# Editing an antibody Fv against an Enterobacterales regulatory protein

The target is a regulatory protein from Enterobacterales, or possibly one domain of it. The site spans helices, strands and loops, mixing lysines and arginines with hydrophobic and polar side chains.

Target sequence: METIRKILTRQEVKNILRIKADSSLQDMINAGKFPKGFKIGLRRVGWYEDEVLAWLKEREEEARGTAA

Starting Fv: VH: QVQLVQSGAEVKKPGASVKVSCKASGYNITYHDMHWVRQAPGQGLEWMGWIDPYNGDTNYAQKVQGRVTMTADTSTSTAYMDLRSLRSDDTAVYYCARWKITGDDDVWGQGTTVTVSS VL: DIVMTQTPLSLSVTPGQPASISCKSSQSVVEPHGVNFLYWYLQKPGQPPQLLIYEASNRASGVPDRFSGSGSGTDFTLKISRVEAEDVGIYYCMQDLGDPGTFGQGTKVEIK

Predicted structure:
């Protein structure tokens, strides 16, 4: 049975990352520090939830590792 | 304040090319796609395509595919639309527009009239 | 292409009276999360288009509350509760879920 991957909106991503400003998220994307996402229609962008959560987990692990 | 200022009116013959510029101020051009929309005299609006100024990615409407090139120069904060092999039915006002990725805010240029006549 | 059909194409309104414009799309403009990628624009004489309504029902910043949008899927309506002289122009619905993005034919609103 195929698993249907959940697609997050930009607002949902900002909520998960606890980022208020669109420019803060866009700066991360432009710098290669967050996945760019894929187009939904002509002006909206979506992200796969599993990829966003995996990214967040990796960053949390790196932060704990580098704090030492 | 965010502003898009376009180049001046152009008169062209069939078969020629036109390059319209759109200079952005008040925001970082790399944060948003730039859209191009045209409007023939007395007609409705027709979307032509977008460019991502950060990486140069483009998406063109099928009707102009092969005749249009959209580019951006981030150092001058300017987007360009180059339309080749002009025909009389390309006579229109050409707009650049920044449609926010959140969908809730637009900035449009003032429009550039391109007249294609023999 | 998703065809956007507006009715009426022209509307003559007495100042202070309501106006209603219908927009129908040939395909659903709803994205997977239930959001309608449907927009309403006003183009005043000699000006570029101005965003009024985004996502079918949300007013853009600075847009008076006499403008309201409703509808879902393929059937959408823009209402102006009390038409004022400054509301004269051509109204377009637009969808950007599909590629290409497409506009309705426009509805010219005049004061009589």
């Amino acid at each position: 049975m195929e698993t249907i991957r959940k697609i997050l909106t930009r607002q949902e991503v900002k909520n998960i990352l606890r980022i208020k400003a669109d420019s803060s998220l866009q700066d991360m994307i432009n710098a290669g520090k967050f996945p760019k996402g894929f187009k939904i229609g002509l002006r909206r962008v979506g992200w796969y939830e599993d990829e966003v959560l995996a990214w967040l987990k990796e960053r949390e692990e790196e932060a704990r590792g580098t704090a030492a | 304040q965010v502003q898009l200022v376009q180049s001046g009116a152009e008169v062209k013959k069939p078969g020629a090319s036109v390059k319209v510029s759109c200079k952005a101020s008040g925001y970082n051009i790399t944060y948003h796609d730039m859209h191009w929309v045209r409007q023939a005299p007395g007609q409705g609006l027709e979307w032509m395509g977008w460019i991502d100024p950060y990486n140069g990615d483009t998406n063109y409407a099928q009707k102009v595919q092969g005749r249009v090139t959209m580019t951006a120069d981030t150092s001058t904060s300017t987007a360009y639309m180059d339309l080749r092999s002009l025909r009389s039915d390309d006579t229109a006002v050409y707009y650049c527009a920044r449609w926010k990725i959140t969908g809730d805010d637009d900035v449009w240029g003032q429009g550039t009239t391109v007249t294609v006549s023999s | 292409d998703i065809v956007m059909t507006q009715t009426p194409l022209s509307l003559s309104v007495t100042p202070g009276q309501p106006a209603s414009i219908s927009c129908k799309s040939s395909q659903s403009v709803v994205e997977p999360h239930g959001v309608n990628f449907l927009y309403w624009y006003l183009q005043k004489p000699g000006q570029p288009p101005q965003l009024l309504i985004y996502e079918a029902s949300n007013r853009a910043s600075g847009v008076p509350d006499r403008f309201s949008g409703s509808g879902s899927g393929t059937d959408f309506t823009l209402k102006i509760s009390r038409v004022e002289a400054e509301d004269v122009g051509i109204y377009y619905c637009m969808q950007d879920l599909g590629d290409p993005g497409t506009f309705g034919q426009g509805t010219k609103v005049e004061i009589k």

All structures and binding outcomes here are computed predictions, not measurements. The prefixes H: and L: mark the binder's heavy and light chains, while target residues have no prefix. Numbering is sequential along each chain. Every mutant is built on, and compared with, the current lead, initially the starting Fv.

## Glycine in place of L:Asp96

The sequence containing glycine in place of L:Asp96 is predicted to bind about as tightly as the start. This CDR-L3 aspartate lies against Leu42 and Arg43, forms a salt bridge with Arg43, and shares a backbone hydrogen bond with Leu42. Glycine keeps only the backbone bond, and L:Asp99 also loses touch with Leu42. The aspartate side chain apparently offers little net benefit, but glycine brings no gain and is not kept.

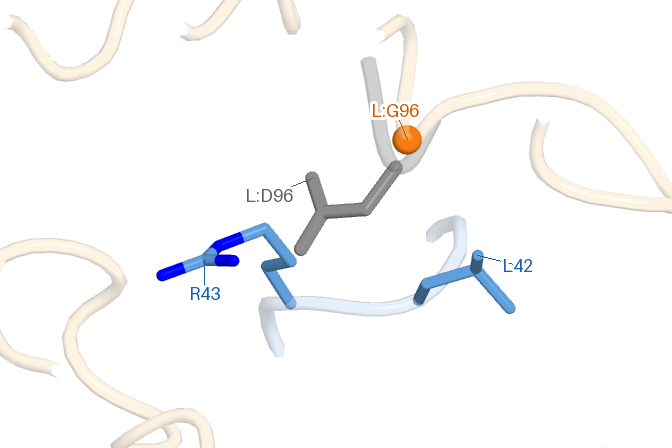
Glycine in place of L:Asp96, with the old side chain gray, the new residue orange, and target residues Leu42 and Arg43 blue. Here and below, any dashes link polar atoms that lie close in one sampled model; only those that persist from model to model count as bonds in the text.

## Phenylalanine in place of L:Asp96

With phenylalanine in place of L:Asp96, the predicted hold on the target is looser. No reliable pose emerges to compare with the aspartate's contacts. Since glycine is tolerated, the ring's bulk is a likelier cause than the missing charge.

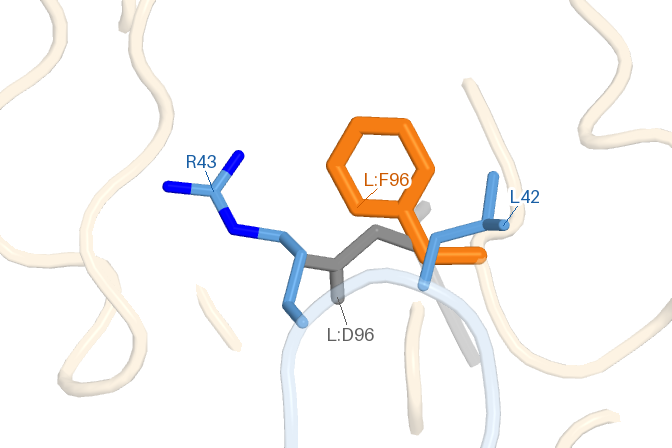
Phenylalanine in place of L:Asp96, with target Leu42 and Arg43.

## Tyrosine in place of L:Asp96, phenylalanine in place of L:Gly101

Tyrosine in place of L:Asp96 and phenylalanine in place of L:Gly101 leave the Fv a weaker predicted binder. Both original residues sit by Leu42, the glycine only grazing it. The rings may crowd that leucine, but the mutant's pose is uncertain and neither edit can be blamed alone.

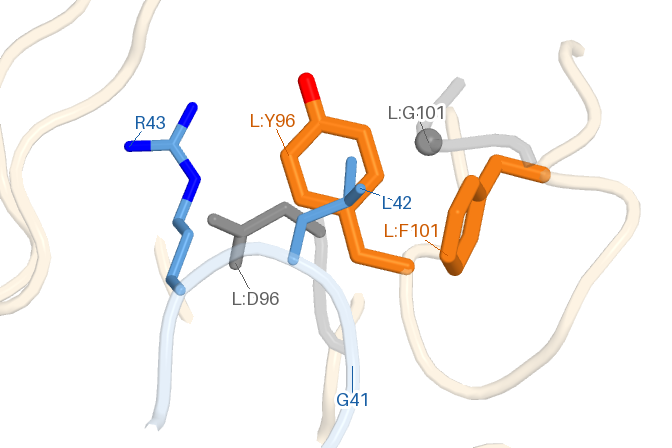
Tyrosine in place of L:Asp96 and phenylalanine in place of L:Gly101, with target Gly41, Leu42 and Arg43.

## Serine in place of L:Pro100

Serine in place of L:Pro100 is expected to benefit binding relative to the current lead. Either residue merely brushes Leu42, so the differences lie elsewhere. L:Gly98 gains a backbone hydrogen bond with Ile40, H:Trp99 meets Leu42 and H:Ile101 meets Asp22, while L:Asp99 leaves Leu42. Removing proline's backbone constraint may let CDR-L3 settle against the target strand. This mutant becomes the current lead.

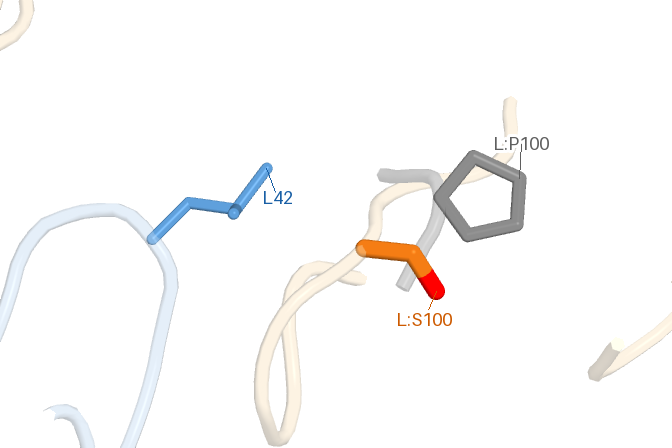
Serine in place of L:Pro100, with target Leu42.

## Leucine in place of H:Ile101

According to the structural model, leucine in place of H:Ile101 leaves binding essentially unaffected. The CDR-H3 isoleucine rests against Arg10 and Asp22. Leucine gives up that packing but retains the backbone hydrogen bond to Arg44, suggesting that the packing contributes little. Isoleucine stays.

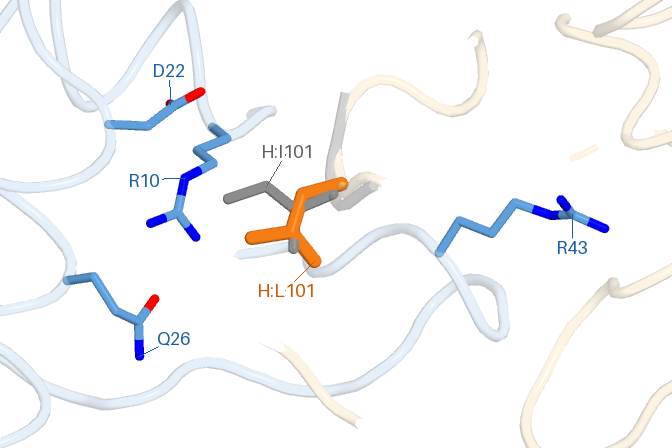
Leucine in place of H:Ile101, with target Arg10, Asp22, Gln26 and Arg43.

## Serine in place of H:Tyr31

As long as it carries serine in place of H:Tyr31, the binder is predicted to underperform the current lead. The CDR-H1 tyrosine covers helical residues Ser23, Gln26 and Asp27 and hydrogen-bonds to Asp27. Serine also has a hydroxyl but seems too short to reach, making no lasting contact. In CDR-H3, H:Ile101 trades Arg10 and Asp22 for Arg43, and H:Thr102 loses a backbone hydrogen bond to Arg44.

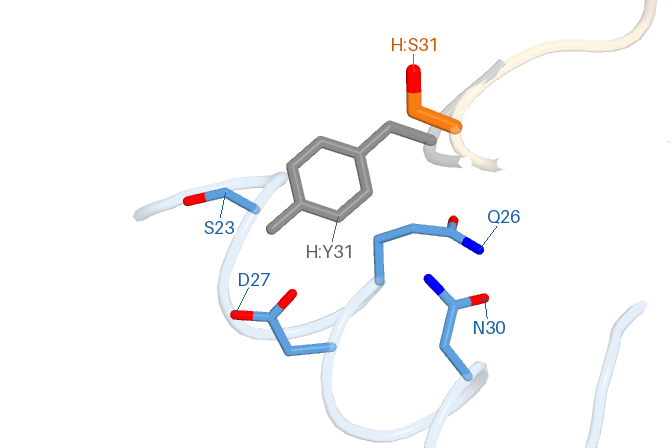
Serine in place of H:Tyr31, with target Ser23, Gln26, Asp27 and Asn30.

## Aspartate in place of H:Trp99, glutamine in place of H:Gly103

The sequence containing aspartate in place of H:Trp99 and glutamine in place of H:Gly103 is predicted to bind far more loosely. In the current lead's CDR-H3, the tryptophan presses against Leu42 and Arg43, while the glycine skims Arg43 and Arg44. The mutant cannot be placed reliably. Losing the broad indole surface is a plausible cause, though the glutamine may contribute.

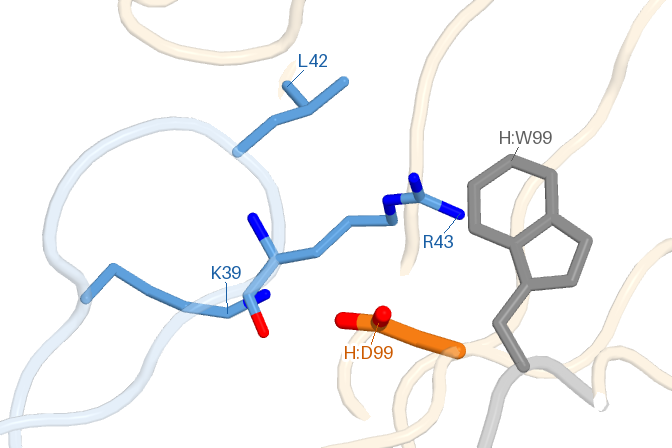
Aspartate in place of H:Trp99, with target Lys39, Leu42 and Arg43.

## Tryptophan in place of H:Asp106

With tryptophan in place of H:Asp106, the computed hold is far looser. This CDR-H3 aspartate forms a salt bridge with Arg43. Tryptophan cannot balance that charge and may also crowd the arginine, although there is no dependable pose to show which matters more.

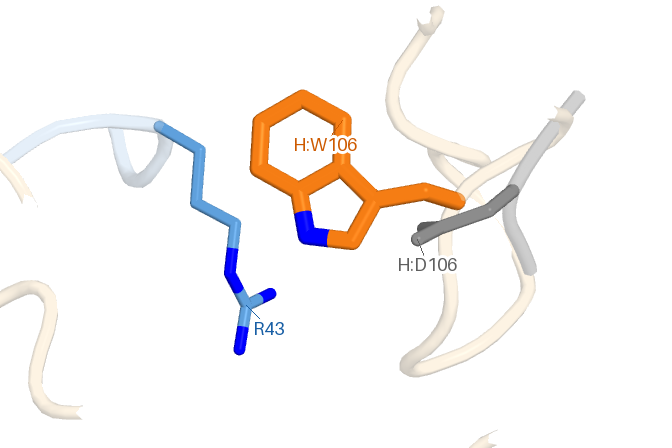
Tryptophan in place of H:Asp106, with target Arg43.

## Leucine in place of H:Asp33, tyrosine in place of L:His33

Leucine in place of H:Asp33 and tyrosine in place of L:His33 leave the Fv a much weaker predicted binder. The CDR-H1 aspartate pairs with Lys39, while the CDR-L1 histidine touches Ile7 and Thr9 and hydrogen-bonds to the Ile7 backbone. The mutant has no convincing pose. Leucine necessarily forfeits the salt bridge, but its share of the damage is unknown.

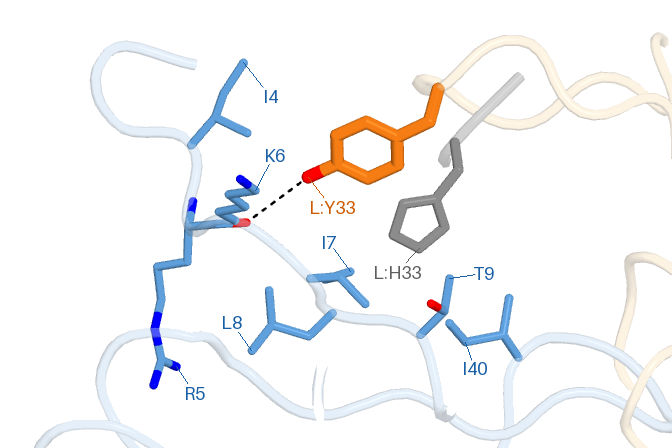
Tyrosine in place of L:His33, with target residues including Ile7, Leu8, Thr9 and Ile40.

## Alanine in place of L:Gly101

Alanine in place of L:Gly101 is expected to be roughly neutral for binding. Like glycine, it scarcely reaches Leu42. There seems to be room for a methyl group but no reward for it, and glycine stays.

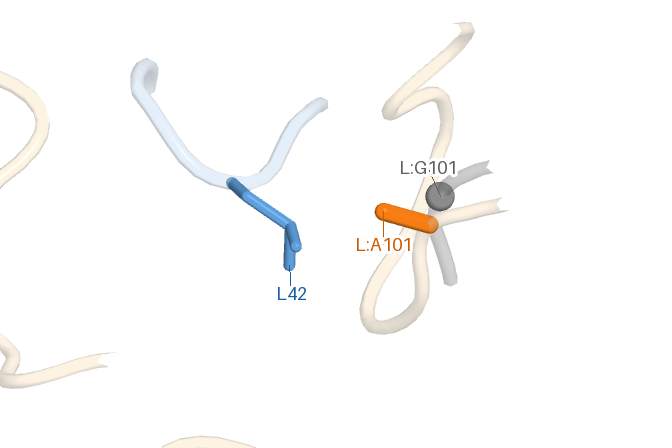
Alanine in place of L:Gly101, with target Leu42.

## Glutamate in place of L:Asp96

According to the structural model, glutamate in place of L:Asp96 increases binding. It preserves the Leu42 contacts and the Arg43 salt bridge, but drops the packing against Arg43 and the hydrogen bond to its backbone. New backbone hydrogen bonds link H:Lys100 to Arg43 and L:Gly98 to Gly41. Meanwhile H:Trp99 leaves Leu42, and H:Ile101 exchanges Arg10 and Asp22 for Arg44.

Because glycine matches aspartate here, charge alone is an unlikely explanation. The longer, flexible acid may reach Arg43 while letting nearby backbones fit better. This mutant becomes the current lead.

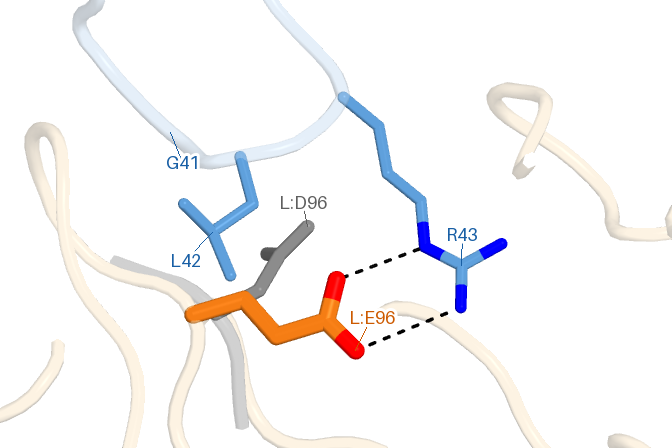
Glutamate in place of L:Asp96, with target Gly41, Leu42 and Arg43.

## Glutamate in place of H:Asp33, tryptophan in place of H:Gly103

With glutamate in place of H:Asp33 and tryptophan in place of H:Gly103 included, the binder is predicted to trail the current lead. Glutamate keeps the Lys39 salt bridge and adds packing there. Tryptophan finds no stable partner where glycine lightly touched Arg43. These contacts do not explain the decline.

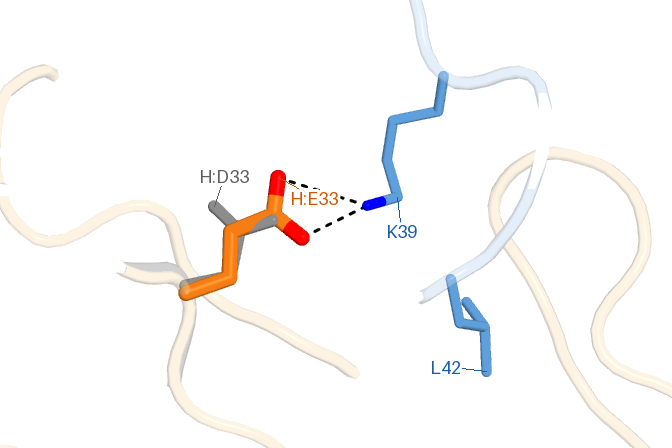
Glutamate in place of H:Asp33, with target Lys39 and Leu42.

## Phenylalanine in place of L:Leu97, aspartate in place of L:Ser100

The sequence containing phenylalanine in place of L:Leu97 and aspartate in place of L:Ser100 is predicted to bind much more loosely. The original contacts are marginal, leucine's with Ile40 and Gly41 and serine's with Leu42, yet the mutant yields no trustworthy pose. Added bulk, added charge or both may disturb the fit of the CDR-L3 backbone.

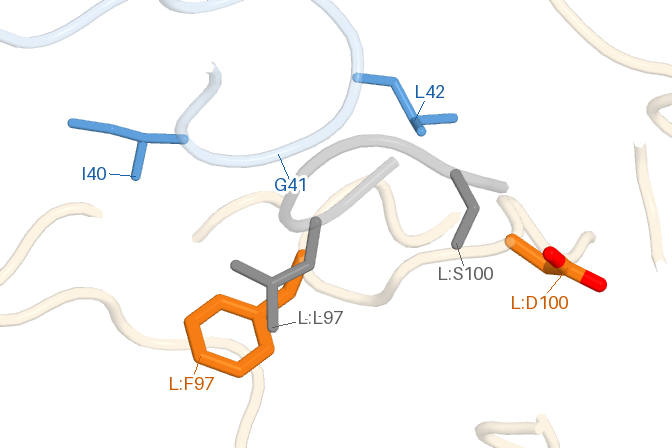
Phenylalanine in place of L:Leu97 and aspartate in place of L:Ser100, with target Ile40, Gly41 and Leu42.

## Aspartate in place of H:Tyr54, leucine in place of L:Phe37

With aspartate in place of H:Tyr54 and leucine in place of L:Phe37, the modelled hold is tighter. In CDR-H2, aspartate still touches Asn30 but lacks tyrosine's hydrogen bond to that backbone. In CDR-L1, leucine stays against Arg44 and releases Ile40 and Gly41.

Nearby, L:Glu31 gains a salt bridge with Arg44 and L:Pro32 meets Ile40. The smaller leucine may let CDR-L1 approach, and the extra acid may suit this basic site, but their effects cannot be separated. Both edits enter the current lead.

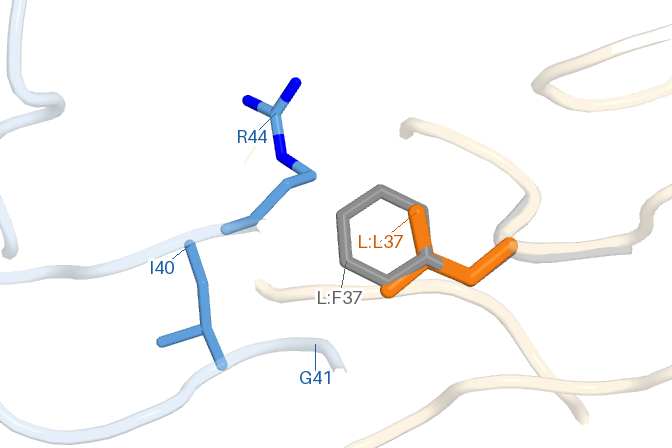
Leucine in place of L:Phe37, with target Ile40, Gly41 and Arg44.

## Tyrosine in place of L:His33

On its own, tyrosine in place of L:His33 leaves the Fv a weaker predicted binder. Tyrosine retains histidine's interactions with Ile7 but loses Thr9. L:Pro32 comes away from Ile7 and Ile40, and H:Lys100 loses its backbone bond to Arg43. New packing of H:Ile101 with Arg10 and L:Val35 with Arg44 apparently fails to compensate. The larger ring may displace CDR-L1, and may also contribute to the earlier paired loss.

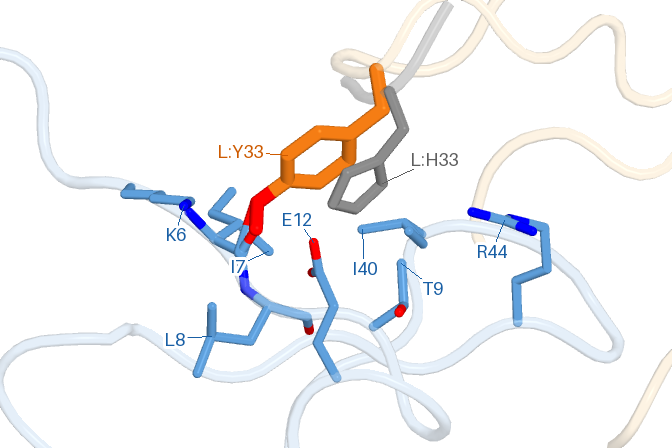
Tyrosine in place of L:His33, with target residues including Ile7, Thr9, Ile40 and Arg44.

## Aspartate in place of H:Ile101

Aspartate in place of H:Ile101 is expected to be strongly detrimental to binding. In the current lead, isoleucine only grazes Arg43, whereas aspartate contacts Arg10 and Val45 and forms a salt bridge with Arg10. L:Glu31 also meets Ile40, and L:Glu96 hydrogen-bonds to the Arg43 backbone.

However, the H:Lys100 backbone bond to Arg43 and the L:Pro32 packing on Ile7 and Ile40 disappear. Those losses, plus the cost of stripping water from a charge, may outweigh the new salt bridge.

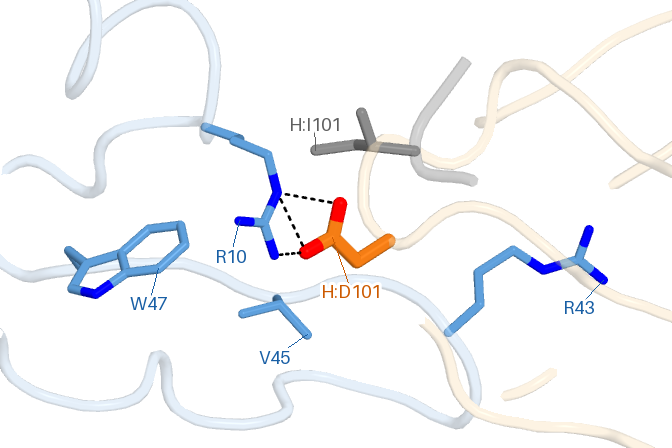
Aspartate in place of H:Ile101, with the old binder laid onto the new pose, beside target Arg10, Arg43, Val45 and Trp47.

## The final design

The best design overall combines serine in place of L:Pro100, glutamate in place of L:Asp96, aspartate in place of H:Tyr54 and leucine in place of L:Phe37. Its predicted binding is far better than the start's, and its interface is modelled with confidence.

Final Fv: VH: QVQLVQSGAEVKKPGASVKVSCKASGYNITYHDMHWVRQAPGQGLEWMGWIDPDNGDTNYAQKVQGRVTMTADTSTSTAYMDLRSLRSDDTAVYYCARWKITGDDDVWGQGTTVTVSS VL: DIVMTQTPLSLSVTPGQPASISCKSSQSVVEPHGVNLLYWYLQKPGQPPQLLIYEASNRASGVPDRFSGSGSGTDFTLKISRVEAEDVGIYYCMQELGDSGTFGQGTKVEIK

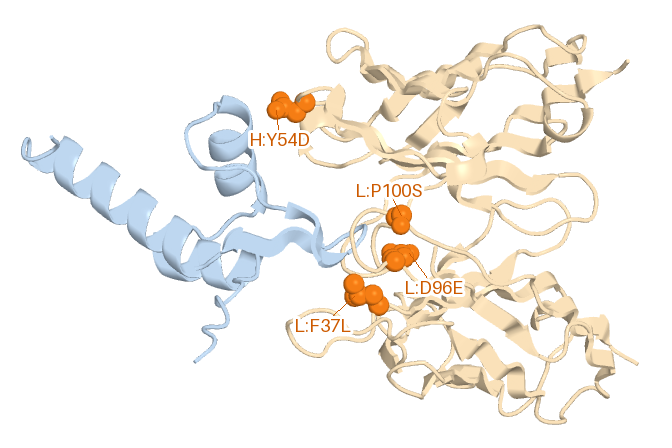
The final complex, with the target pale blue, the binder pale orange, and side chains that differ from the start as orange spheres.

## What this target wants from a binder

The predictions favor acids facing the target's basic residues. H:Asp106 and L:Glu96 pair with Arg43, with glutamate preferred over aspartate at the light-chain position. The final model also pairs H:Asp33 with Lys39, H:Asp52 and H:Asp57 with Lys36, and L:Glu31 and L:Glu55 with Arg44, though none of these is tested alone.

For packing, they favor tyrosine at H:31 against the helix, histidine at L:33 beside Ile7 and Thr9, and probably tryptophan at H:99 against Arg43. Serine at L:100 appears to help the CDR-L3 backbone bond along Ile40 to Leu42. The smaller H:Asp54 and L:Leu37 are favored as a pair.

The predictions argue against aromatic rings at L:96, tryptophan at H:106, tyrosine at L:33 and shrinking H:Tyr31 to serine. They also favor an aliphatic residue over aspartate at H:101: even on this basic surface, an extra salt bridge need not improve predicted binding.